The target is the PIN domain nuclease of a toxin-antitoxin system from Sphingobacteriaceae.

Target sequence: MNYLLDTHTLIWAISDQEKFSAQVIQAFNDPDNTFFVSTISFWDISLKLSVGKLSIDGMMPDEIPALALKSGFQIISLSSEESATYYKLKITNHKDPFDRMLIWQAIQRNMVFITKDKSIPEYRDAGLKILW

Starting minibinder: MKRRFRFFPLLYAFIYYLVREKYGPNALEVISNISEEELKKYLELYAKKTGISFSEEEVKDILRKANQ

Here is the predicted structure of the unmutated complex.
């Protein structure tokens, strides 16, 4: 199964694994699963740290891509098609553009999105698959 | 034996966090050169925190992957 981490899931994998549900832990334990991290999340983290809205115990955002690769995550970039077609995501109650872009990327690539955000029934109507 | 790396994403991140506290931003380099003896110390800490332990064969597989 192919999974895409939301930004908070990535941060918790690095710094606070006790946040994970038993289902998320079980998914990470299965060697047949593949886990992806998006460059959208690296941008999200870098922006929030630069404006003082995020701290990861002194860890700098430029450490994170190499750490993710060494941990066995695969890194995906935002494609021109994904960015240009984002307007087709009709869910309007979520304000964070990084989260919305990650959701759209997960839908387009048919990945299961790992997120704790339980406001999600409408995202399933758009084709999103979710684990938590 | 199977070439399975169960828990590896979470295990590597756990080790990175501890190595970074000790050696600073050079932690990836430190881990890439980690000895089996030093790796076993981190695996003991992981076992205390999580209850998850690894066989000698798994330790060798983890070492190979951590070193590259």
């Amino acid at each position: 199964m192919n999974y895409l981490l939301d930004t908070h899931t990535l941060i918790w994998a690095i710094s606070d694994q006790e946040k994970f549900s038993a289902q998320v832990i079980q998914a990470f334990n299965d060697p047949d699963n593949t886990f992806f991290v998006s460059t959208i999340s690296f941008w999200d983290i870098s922006l929030k740290l630069s404006v003082g809205k995020l701290s990861i115990d002194g860890m700098m955002p430029d450490e994170i891509p190499a750490l993710a690769l060494k941990s066995g995550f695969q890194i995906i970039s935002l494609s021109s098609e994904e960015s240009a077609t984002y307007y087709k995501l009709k869910i309007t109650n979520h304000k964070d553009p990084f989260d919305r872009m990650l959701i759209w990327q997960a839908i387009q690539r048919n990945m299961v999105f790992i997120t704790k955000d339980k406001s999600i029934p409408e995202y399933r109507d758009a084709g999103l698959k979710i684990l938590w | 034996m199977k070439r399975r790396f169960r828990f590896f994403p979470l295990l590597y991140a756990f080790i990175y966090y501890l190595v970074r506290e000790k050696y600073g931003p050079n932690a990836l380099e430190v881990i890439s050169n980690i000895s089996e003896e030093e790796l076993k110390k981190y695996l003991e800490l992981y076992a205390k925190k999580t209850g998850i332990s690894f066989s000698e064969e798994e330790v060798k597989d983890i070492l190979r992957k951590a070193n590259q």

Every structure and outcome described here is predicted by computer, and none has been measured.

Problem: What happens when the starting binder, our first template, takes R6N in its N-terminal loop plus Y16F and R20Y in helix 1?

Solution: The modelled interface deteriorates sharply, and the mutant cannot be placed reliably. In the template, R6 rests against target N29, Y16 hydrogen-bonds to target E63, and R20 forms a salt bridge with that same glutamate. Removing both a hydroxyl and a positive charge may leave E63 poorly partnered, though the three replacements cannot be separated here.

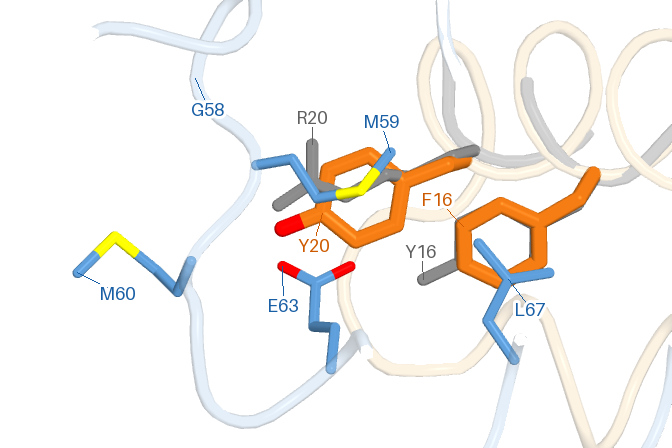
R20Y and Y16F overlaid on the template's pose, with old side chains gray, new ones orange, and target G58, M59, E63 and L67 blue. Only one of the repeated predictions is pictured each time, with dashes for its possible hydrogen bonds; the discussion ignores those that don't recur across predictions.

Problem: How does L10F, an aromatic replacement in helix 1, fare?

Solution: The modelled interface improves, and this mutant becomes the template. Like leucine, F10 touches target A13, F20 and F28, but it gives up target Q17 and reaches I25. The larger ring plausibly suits this hydrophobic patch. The whole binder also shifts, losing some packing at F7, F8 and Y12 while R3 gains hydrogen bonds to the target backbone at F28, D30 and P31, so the benefit may not be purely local.

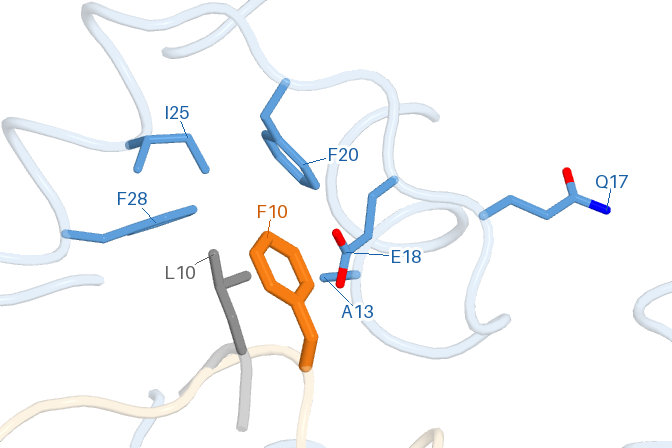
L10F beside target A13, Q17, F20, I25 and F28.

Problem: What comes of pairing F7Y in the loop with Y17L and R20W in helix 1?

Solution: The modelled interface deteriorates badly, leaving no dependable pose. The template's F7 nestles among target F28, F35, G72 and F73, a nonpolar setting that may not welcome a hydroxyl. Its Y17 and R20 hydrogen-bond to the target backbone at I56 and G58, respectively. Leucine's side chain cannot make such a bond, and tryptophan lacks arginine's flexible reach.

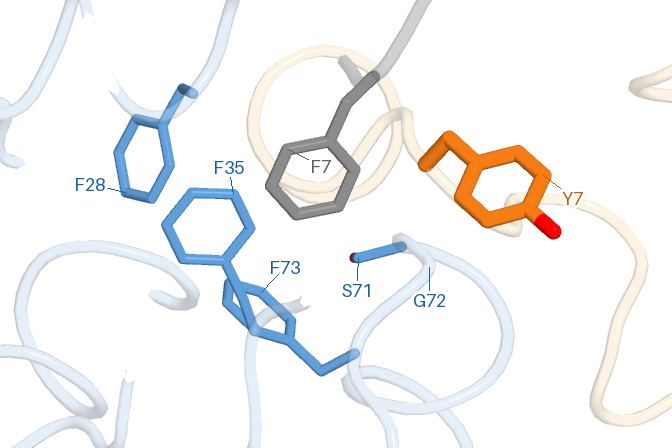
F7Y overlaid on the template's pose, near target F28, F35 and F73.

Problem: What about Y16A and Y17R in helix 1, together with L28F in helix 2?

Solution: There is a large deterioration in the modelled interface, and the binder's position becomes uncertain. In the template, both tyrosines lie against target M59, while Y16 and L28 touch target E63. Losing two neighbouring rings probably strips away much of this packing, although L28F could contribute too.

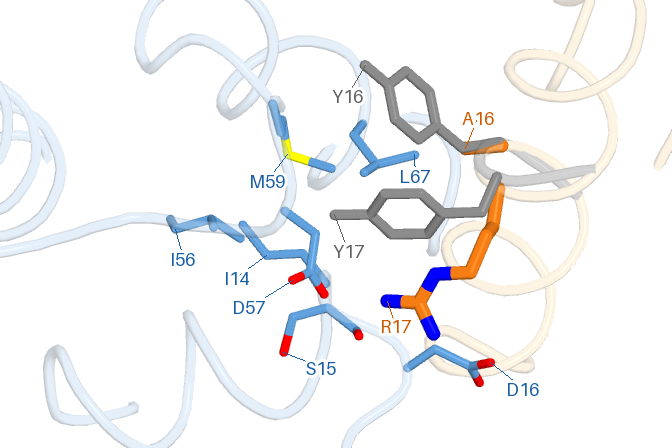
Y17R and Y16A overlaid on the template's pose, near target S15, D57, M59 and L67.

Problem: What does Q68W do at the binder's C-terminus?

Solution: It makes the modelled interface deteriorate severely, with no trustworthy placement. Q68 hydrogen-bonds to the backbone of target L69 and uses its own backbone to bond with target K70. A bulky indole may be unable to stand in for the slim, polar amide.

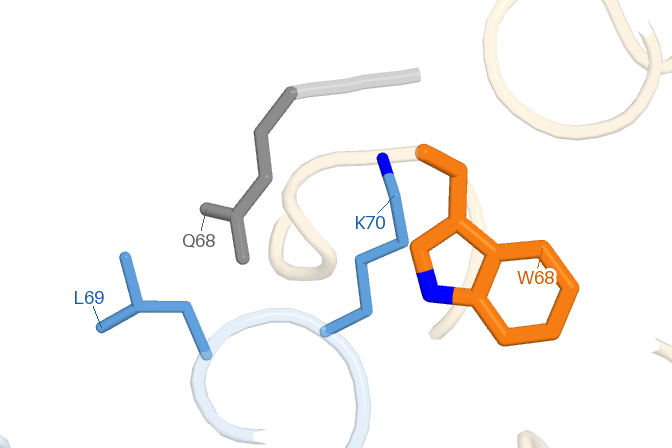
Q68W overlaid on the template's pose, beside target L69 and K70.

Problem: How does the template respond to F7I in the loop, with F14N and R20W in helix 1?

Solution: Its modelled interface deteriorates steeply, and no convincing pose emerges. Branched isoleucine may fit poorly where F7 meets three target phenylalanines, and R20W removes the group that bonds to target G58. Binder F14 only grazes target D16, so contacts say little about its role.

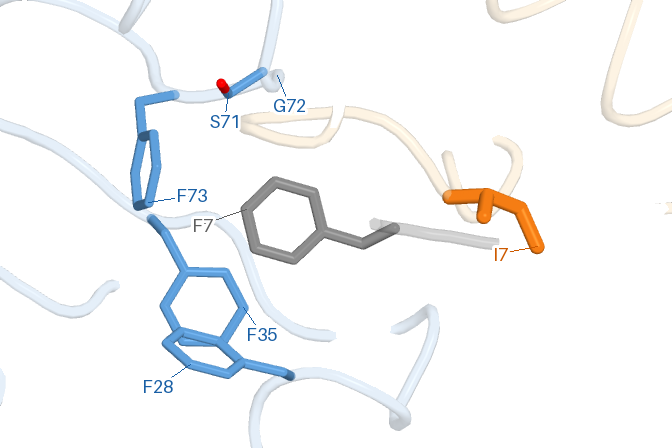
F7I overlaid on the template's pose, among target F28, F35 and F73.

Problem: What is the effect of Y17R alone in helix 1?

Solution: The modelled interface deteriorates greatly. Y17 lies against target S15, D57 and M59 and hydrogen-bonds to the backbone of I56, whereas arginine merely brushes I14, S15 and D57. No salt bridge appears despite the nearby aspartate, suggesting that the ring and hydroxyl matter more here than a complementary charge.

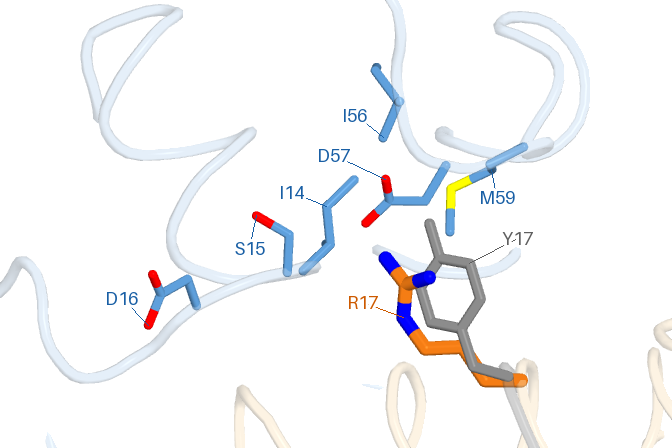
Y17R with target I14, S15, I56, D57 and M59.

Problem: Where do R3L in the loop and Y17W and R20N in helix 1 take the design?

Solution: The modelled interface deteriorates heavily, with no reliable docking. The template's R3 hydrogen-bonds to the target backbone at F28, D30 and N33, which a leucine side chain cannot do. The other replacements remove the groups that bond to target I56 and G58, so several polar anchors probably go at once.

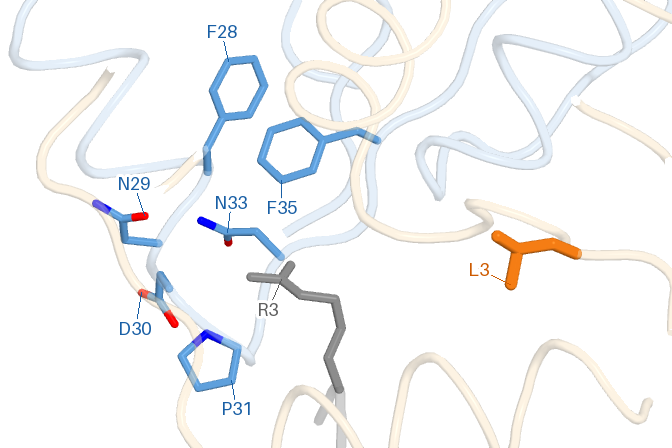
R3L overlaid on the template's pose, near target F28, D30, P31 and N33.

Problem: What follows from P9L, near the start of helix 1?

Solution: A steep deterioration of the modelled interface follows, and the pose is left in doubt. P9 sits against target F28 and F73. Proline's compact ring stacks well on aromatics and suits a helix's first turn, so leucine may disturb both packing and backbone shape despite being hydrophobic.

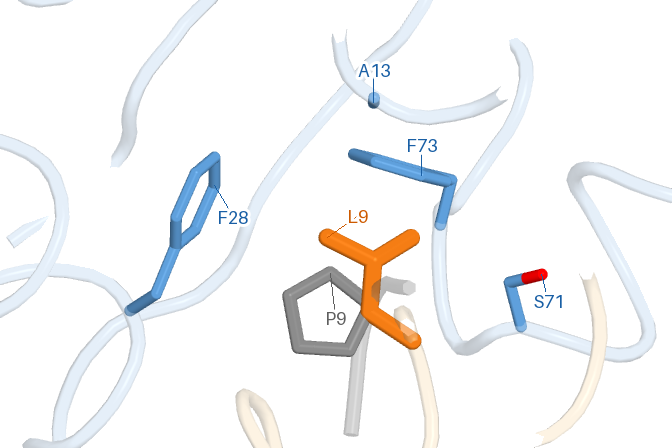
P9L beside target A13, F28, S71 and F73.

Problem: How do F10Y, A13S and R20E, all in helix 1, work together?

Solution: The modelled interface deteriorates drastically, and the mutant finds no clear placement. Binder F10 occupies the patch around target F20 and F28, and binder A13 touches target I14, so both new hydroxyls would face nonpolar surfaces. R20E also puts a negative charge near target D57 and E63. Any of these could be responsible.

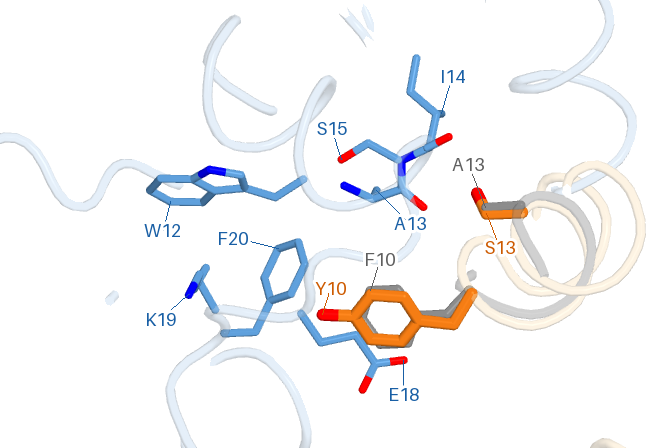
F10Y and A13S overlaid on the template's pose, near target A13, I14 and F20.

Problem: What happens with F10L in helix 1, L28A in helix 2 and A66I in helix 4?

Solution: The modelled interface improves, and all three replacements pass into the new template. L10 regains its packing and backbone hydrogen bond with target Q17. The pose shifts, costing R3 its bonds to target F28, D30 and P31, while binder R4 bonds to T34, R6 meets N29 and F7 meets I25.

Binder L28 and A66 touch target E63 and K70 in the old template, but their replacements make no lasting target contact. They may act indirectly, perhaps through how the helices pack together. Since L10F helps on its own, the return to leucine cannot simply take the credit.

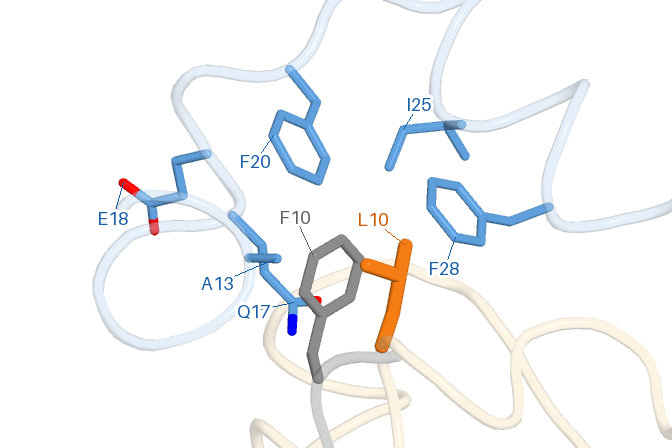
F10L beside target A13, Q17, F20, I25 and F28.

Problem: How does Y17R in helix 1 behave on this template?

Solution: The modelled interface deteriorates by a wide margin. Here Y17 contacts target I14, S15 and D57 and hydrogen-bonds to D57. Arginine keeps only S15, and the binder's loop loses its new contacts at R4, R6 and F7. Tyrosine is thus preferred to arginine in both poses, probably for its broad, rigid face.

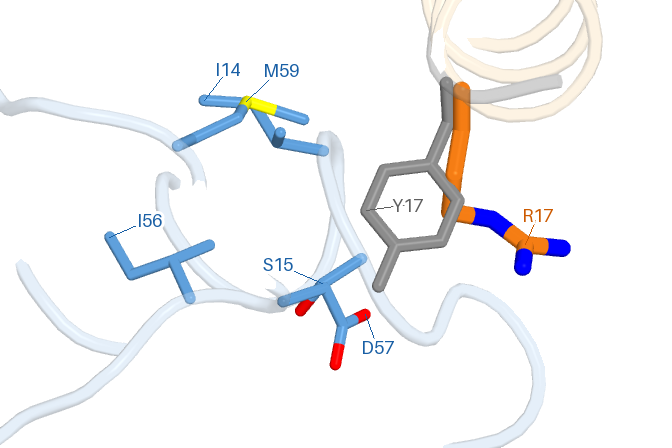
Y17R near target I14, S15 and D57.

Problem: What does R20Y do by itself, further along helix 1?

Solution: It causes a major deterioration of the modelled interface. Tyrosine still touches target M59 and E63, and even hydrogen-bonds to E63. However, the salt bridge and the bond to target G58 disappear, as does binder R4's bond to T34. A neutral hydrogen bond seems a poor substitute for a charged group serving two partners.

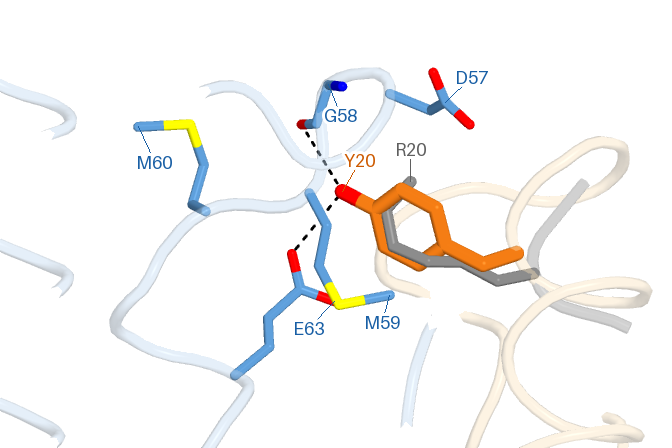
R20Y with target G58, M59 and E63.

Problem: What results from F8Y, which adds a hydroxyl at the start of helix 1?

Solution: The modelled interface deteriorates strongly. F8 leans on target S71, but tyrosine contacts N29 instead. Binder R6 moves from N29 to target P31, while R4 loses T34 and F7 loses I25. The change of partner appears to unsettle the adjoining loop.

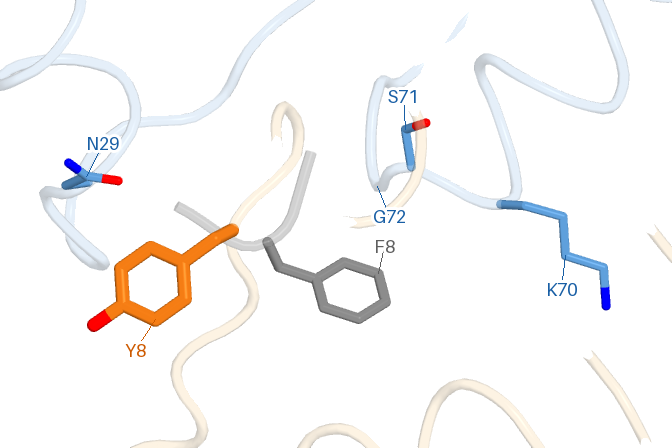
F8Y with target N29, K70, S71 and G72.

Problem: And F8L, a smaller, nonpolar replacement at the same position?

Solution: Here too the modelled interface deteriorates sharply. Leucine also trades target S71 for N29. Binder R4 loses T34, and F7 loses both I25 and its backbone bond to target F28. With a more polar and a smaller side chain faring alike, the site seems to depend on phenylalanine's particular fit.

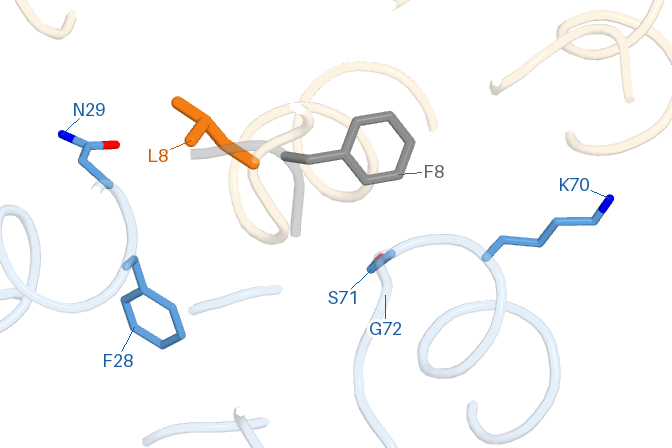
F8L with target F28, N29 and S71.

Problem: What is the outcome of Y16F alone, which removes a hydroxyl from helix 1?

Solution: The modelled interface deteriorates greatly. The ring still rests on target M59 and L67, but its hydrogen bond to E63 is gone, along with loop contacts to target T34, N29 and I25. A new salt bridge from binder R4 to target D32 and packing of binder A13 against target I14 do not compensate. The hydroxyl likely helps hold the helix in position.

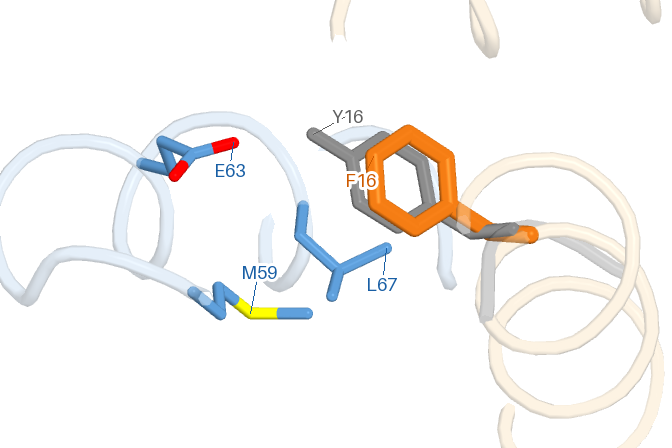
Y16F beside target M59, E63 and L67.

The best design overall is the mutant made with F10L, L28A and A66I: MKRRFRFFPLLYAFIYYLVREKYGPNAAEVISNISEEELKKYLELYAKKTGISFSEEEVKDILRKINQ

Its modelled interface is greatly improved over the start. Because position 10 returns to leucine, only L28A and A66I distinguish the two. Neither is tested alone, and neither new residue steadily touches the target, so their own contacts do not explain the gain.

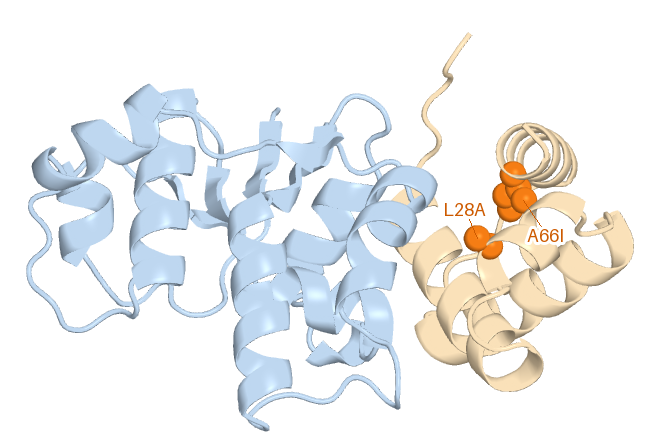
The final complex, with the target pale blue, the binder pale orange, and side chains that differ from the start as orange spheres.

Against this target, the predictions favor a helix that begins with hydrophobic contacts and continues with polar ones. Binder F7, P9 and L10 gather around target F28, with phenylalanine also accepted at position 10. F8 meets target S71, and Y12 covers target L67, K70 and S71. Further along, the models prefer tyrosines at 16 and 17, bonding to target E63 and D57, and arginine at 20 to engage both E63 and the backbone of G58. Around this core, binder R4, Y46 and K49 make polar links to target T34, Q17 and E18, respectively, while alanine at 28 and isoleucine at 66 are favored as a pair.

The predictions argue against tyrosine or leucine at 8, leucine at 9, phenylalanine at 16, arginine at 17, tyrosine at 20 and, in the pose where it is tested, tryptophan at 68. Along helix 1, they favor keeping each side chain's shape together with its hydrogen-bonding group or charge, since even conservative replacements can be costly.